Refining a nanobody against a Curvibacter META domain-containing protein

The target is a META domain-containing protein from Curvibacter, possibly a single domain of it: MVQRSFVRPRFRALPALLATATLLSACAQAPALPELSDTRWQGDGHPPTQLRLDASGQASGFGGCNRFSGRWRIEGGQLRLGPLATTRMMCLTPGGEQEGPFLASLEATRSARLEGGRLLLLDAQGQVLQTLQPAP

The starting nanobody, numbered sequentially along its chain, is: QVQLQESGGGLVQPGGSLRLSCAASGSTSSIFLAGWYRQAPGKQREPVAISDESGRTEYAEPVKGRFTISRDNAQNKVYLQMNSLKPEDTAVYYCWLFFREDFDESWGQGTQVTVSS

All structures and changes in binding described here are predicted by computation, not measured.

Problem: Does R100Q, in the binder's CDR3 loop, make it a weaker binder of the target?

Solution: Yes, it is predicted to be much weaker than the parent sequence, the best design so far, which stays in place. R100 rests against target P136 and forms a backbone hydrogen bond with target R40. The glutamine variant has no reliable modelled placement. Glutamine could make the same backbone bond, so arginine's length or charge may be what matters.

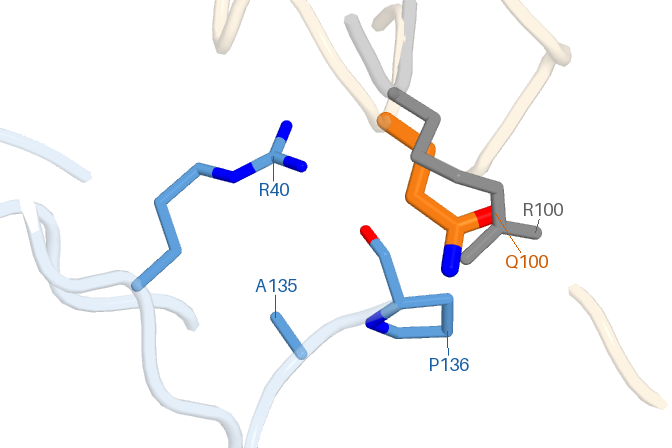
R100Q near target R40, A135 and P136, with the variant overlaid on the parent's pose, the old side chain gray, the new one orange and target residues blue. Here and below, any dashes link polar atoms that lie close in one sampled model; some don't hold up in repeat predictions, and the text doesn't count them.

Problem: Explain whether F103N, also in CDR3, gains or loses affinity.

Solution: It loses a great deal of predicted affinity and is dropped. F103 lies across target R40, Q50, L51 and R52, on a surface formed by strands. With asparagine, the complex cannot be modelled with confidence. Even polar target side chains have hydrocarbon stems, and a short amide probably covers them poorly.

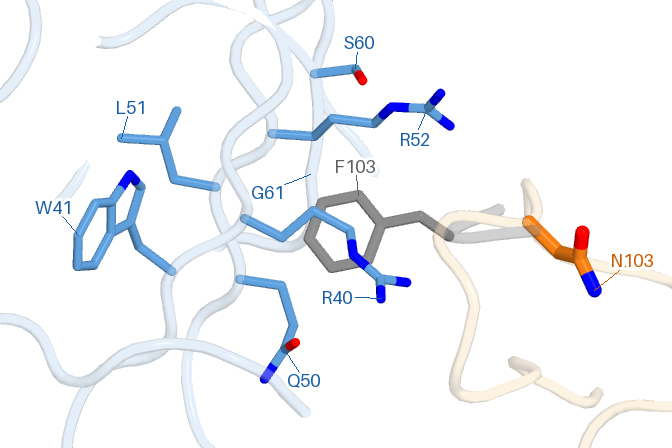
F103N overlaid on the parent's pose, near target R40, Q50, L51 and R52.

Problem: What happens to affinity when F103V is introduced?

Solution: Predicted affinity falls steeply, and F103 stays. No dependable binding arrangement emerges. Valine is hydrophobic, but it is short and branches next to the backbone, so it may not reach the surface that phenylalanine covers.

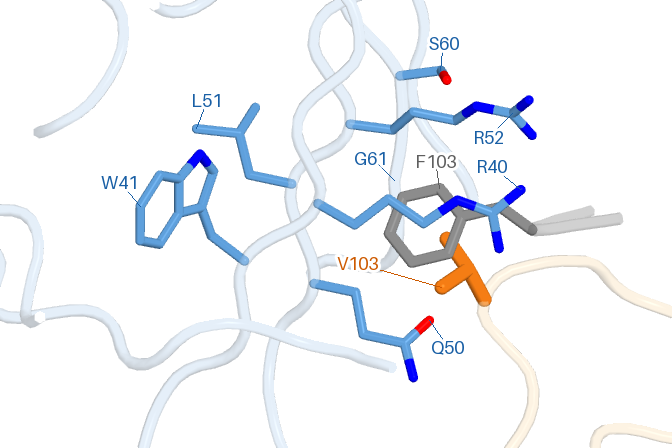
F103V beside target R40, Q50, L51 and R52.

Problem: Is the F103Q variant a weaker binder?

Solution: Yes, far weaker in the prediction, so it is set aside. Glutamine reaches further than asparagine or valine, yet the binder's placement is again uncertain. Together these rounds suggest that position 103 needs both reach and a nonpolar end.

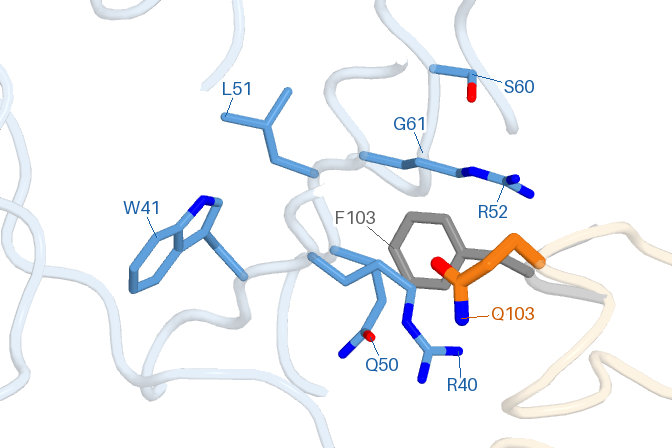
F103Q overlaid on the parent's pose, near target R40, Q50, L51 and R52.

Problem: Does L33F, in CDR1, gain or lose affinity?

Solution: It suffers a large predicted loss, and L33 is retained. Leucine sits against the rings of target P47 and F62, a natural hydrophobic match. The variant yields no trustworthy complex, perhaps because a larger, rigid ring crowds that space.

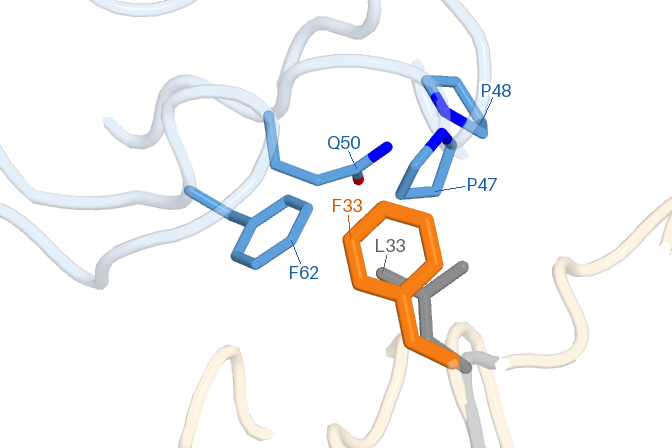
L33F overlaid on the parent's pose, near target P47, P48, Q50 and F62.

Problem: How does affinity respond to D52W, in CDR2?

Solution: Computed affinity drops sharply, so the parent sequence stands. D52 only grazes P48 in the target's H46–P48 loop. Tryptophan might seem able to fill the gap, but no convincing pose is found. Its bulk or the loss of the negative charge could be responsible.

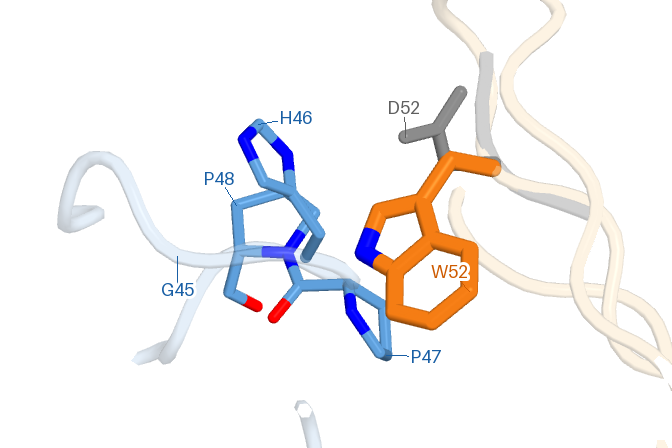
D52W overlaid on the parent's pose, beside target G45, H46, P47 and P48.

Problem: Does F32T, in CDR1, weaken binding?

Solution: Yes, predicted binding is weaker, and the substitution is discarded. F32 leans on target P48 and Q50, whereas threonine keeps no consistent contact, probably because it is too short. Binder F103 picks up target A135, but binder R45, E58 and R100 lose touch with target M89, P94 and P136, respectively.

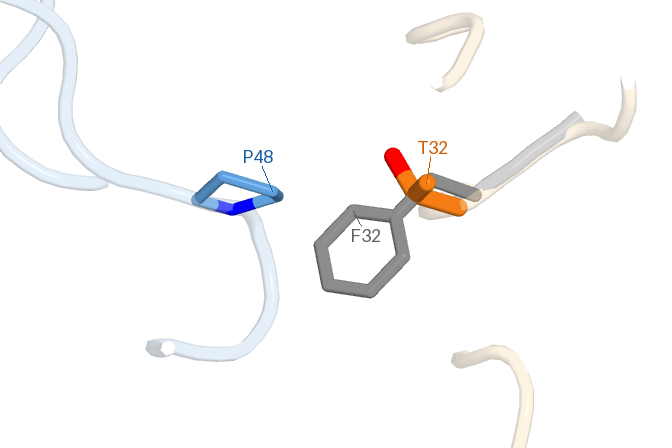
F32T near target P48, with the old binder overlaid on the new pose.

Problem: Explain whether D102T, in CDR3, gains or loses affinity.

Solution: Neither; predicted affinity is about the same, and D102 stays. Both side chains merely brush target R52. Binder F98 gains contact with target R67 and binder F103 trades target L51 for G61, while binder D104 loses its salt bridge to target R67. These shifts may offset one another.

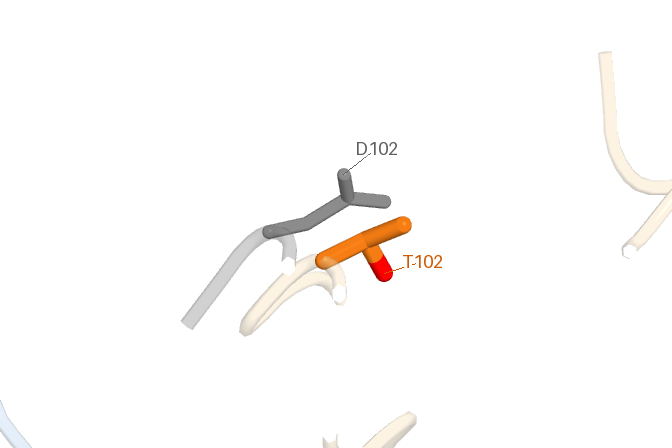
D102T, with no target residue close enough to be drawn.

Problem: What happens to affinity with F103Y?

Solution: It falls a long way in the prediction, and the parent sequence is unchanged. Tyrosine adds only a hydroxyl to the ring lying on target Q50 and R52, yet the model no longer settles on a credible complex. The site may lack room or a hydrogen-bonding partner for that polar tip.

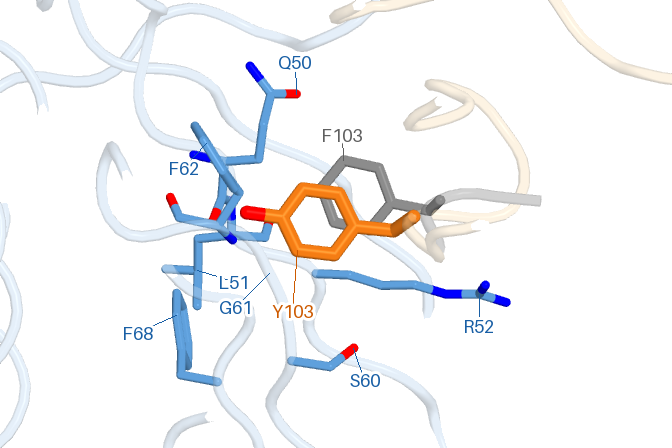
F103Y overlaid on the parent's pose, near target Q50, R52, G61 and F62.

Problem: Does D52E make the nanobody a weaker binder?

Solution: No, it is predicted to be stronger, and it becomes the parent sequence. Where aspartate hardly reaches target P48, glutamate lies against target H46 and P47. One extra methylene appears to bring the side chain onto this loop while keeping the charge and avoiding tryptophan's bulk.

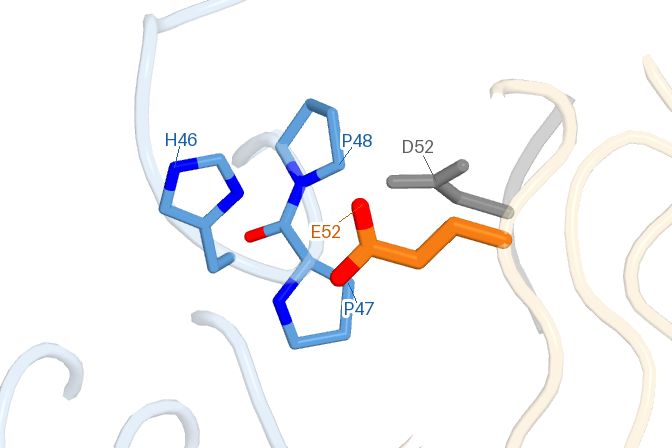
D52E beside target H46, P47 and P48.

Problem: Does F98L, in CDR3, gain or lose affinity?

Solution: It gains predicted affinity and is carried forward with D52E. In the current parent sequence F98 contacts target F62, and leucine contacts both F62 and R67. Binder F32 now reaches F62 too, binder R100 hydrogen-bonds to target Q50, and binder E101 forms a backbone hydrogen bond with target R40. Binder R45, W96 and F103 lose contact with target M89, F62 and R40, respectively. The smaller side chain may let its neighbors settle more favorably.

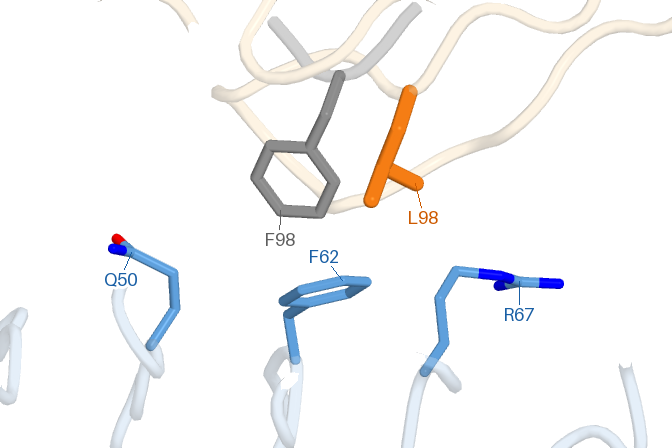
F98L among target Q50, F62 and R67.

Problem: What does F32V do to affinity?

Solution: Modelled affinity falls heavily, so F32 remains. Its ring now spans target P48, Q50 and F62, and valine holds none of them steadily. Binder R100 also loses its hydrogen bond to target Q50, and binder E101 its backbone bond to target R52. As with threonine, a short branched side chain seems unable to bridge the gap.

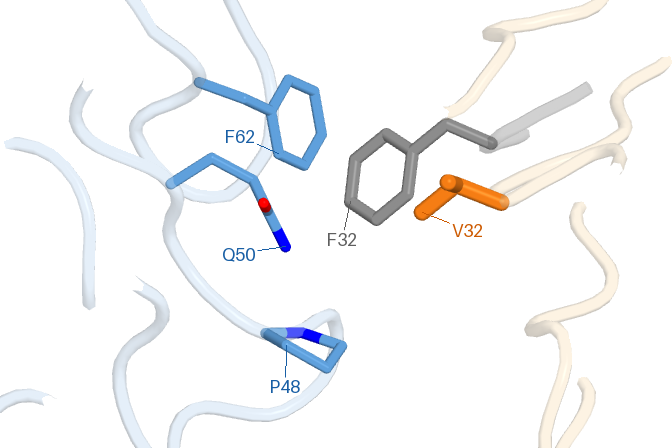
F32V near target P48, Q50 and F62.

Problem: Is binding weaker with F32Y?

Solution: Yes, it is predicted to be weaker, and tyrosine is not adopted. The ring still meets target Q50 and F62, and a hydrogen bond to the backbone of target P48 replaces the packing there. Binder R56 also gains a hydrogen bond to target H46. The contacts alone do not explain the loss, though burying a hydroxyl may cost more than its bond repays.

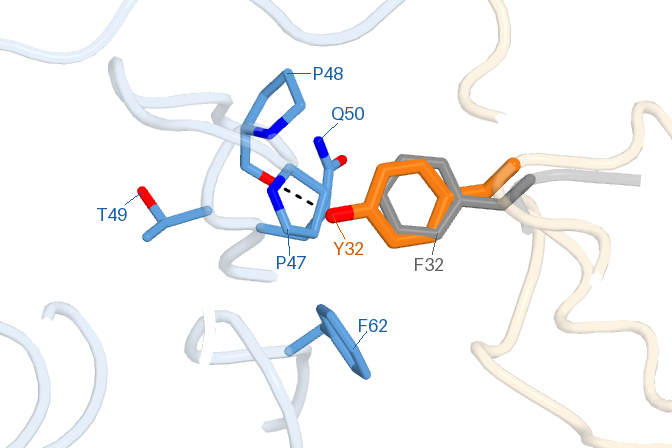
F32Y beside target P48, Q50 and F62.

Problem: Explain whether E52L gains or loses affinity.

Solution: It loses much of its predicted affinity, and E52 is kept. Leucine touches target H46 and P47 just as glutamate does, and binder R56 gains a hydrogen bond to H46. However, binder E58 leaves target P94, and binder R100 and E101 lose their backbone bonds to target R40. Since tryptophan also fares badly here, the acidic group probably matters as well as the reach.

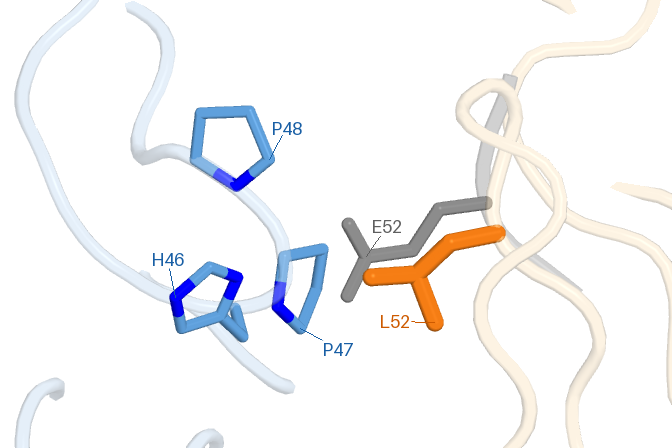
E52L beside target H46, P47 and P48.

Problem: What happens to affinity when F103L is introduced?

Solution: Predicted affinity rises, and F103L joins the parent sequence. By now F103 lies against target Q50, S60, G61 and R67, with a backbone hydrogen bond to R67. Leucine instead contacts Q50, R52 and G61. Binder R100 gains a hydrogen bond to target Q42 and moves its backbone bond from target R40 to R52, although this brings two positive charges close. Binder D102 loses a salt bridge to target R52.

Leucine reaches further than valine and lacks the polar ends of asparagine, glutamine and tyrosine, which may explain the difference. Those four were tried before D52E and F98L, however, so their surroundings differed.

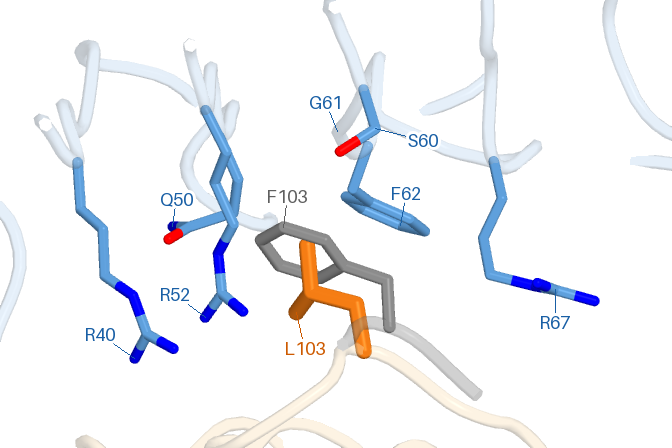
F103L among target Q50, R52, S60, G61 and R67.

Problem: Does E58D, in CDR2, weaken binding?

Solution: No, predicted binding is roughly equivalent, and E58 stays. Glutamate runs along target L92, T93 and P94, while the shorter aspartate only skims L92 and P94. Close contact from this position apparently contributes little.

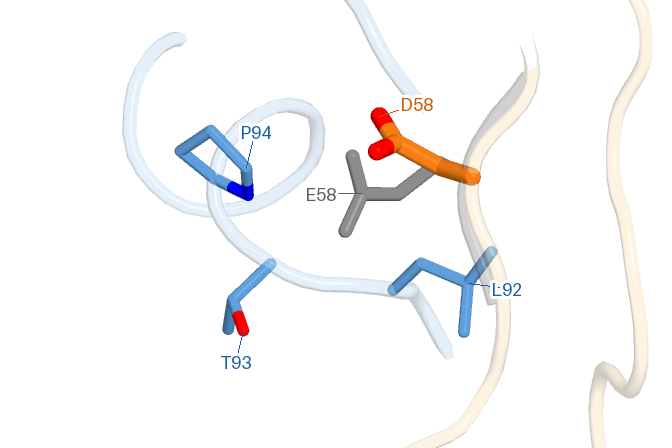
E58D near target L92, T93 and P94.

Problem: Does R56K, in CDR2, gain or lose affinity?

Solution: Neither; computed affinity is essentially conserved, and R56 is retained. Both long, positive side chains rest against target H46, which may be why they can stand in for each other. Binder E52 gains a hydrogen bond to H46, while binder E58 loses contact with target L92 and T93.

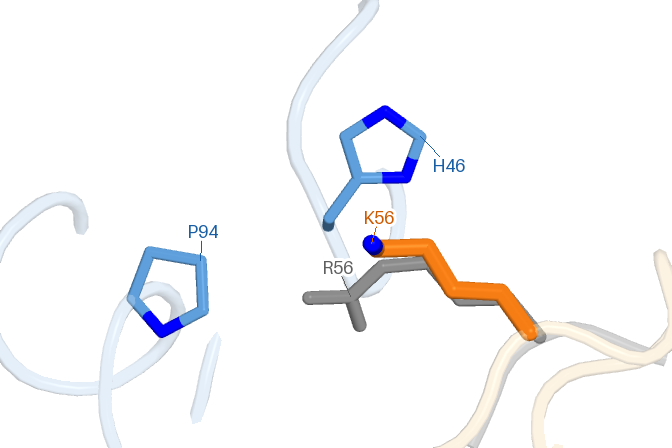
R56K near target H46 and P94.

The best design overall is D52E+F98L+F103L, which has a confidently modelled interface and is predicted to bind far better than the starting nanobody: QVQLQESGGGLVQPGGSLRLSCAASGSTSSIFLAGWYRQAPGKQREPVAISEESGRTEYAEPVKGRFTISRDNAQNKVYLQMNSLKPEDTAVYYCWLLFREDLDESWGQGTQVTVSS

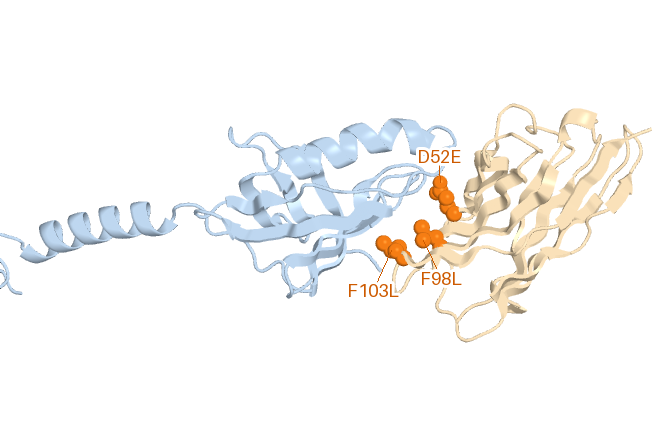
The final complex, with the target pale blue, the binder pale orange and the side chains that differ from the start as orange spheres.

On the target's strands, around Q50, G61, F62 and R67, the predictions favor nonpolar side chains of well-matched size. That means phenylalanine at binder position 32 and leucine at 33, 98 and 103. They disfavor short or polar-tipped side chains at 32 and 103, even when a new hydrogen bond forms, and a larger ring at 33.

Around that core, the predictions favor glutamate at binder position 52, against target H46 and P47, over aspartate, leucine or tryptophan. They also favor arginine over glutamine at 100, where it ends up hydrogen-bonded to target Q42, Q50 and R52. Binder positions 56, 58 and 102 each tolerate the one alternative tried.

The final model also has binder Y37, P47, I50, W96 and W107 covering the target's hydrophobic M89–L92 stretch, and a salt bridge from binder E105 to target R67. None of these positions was varied, so their importance is inferred from the modelled contacts alone.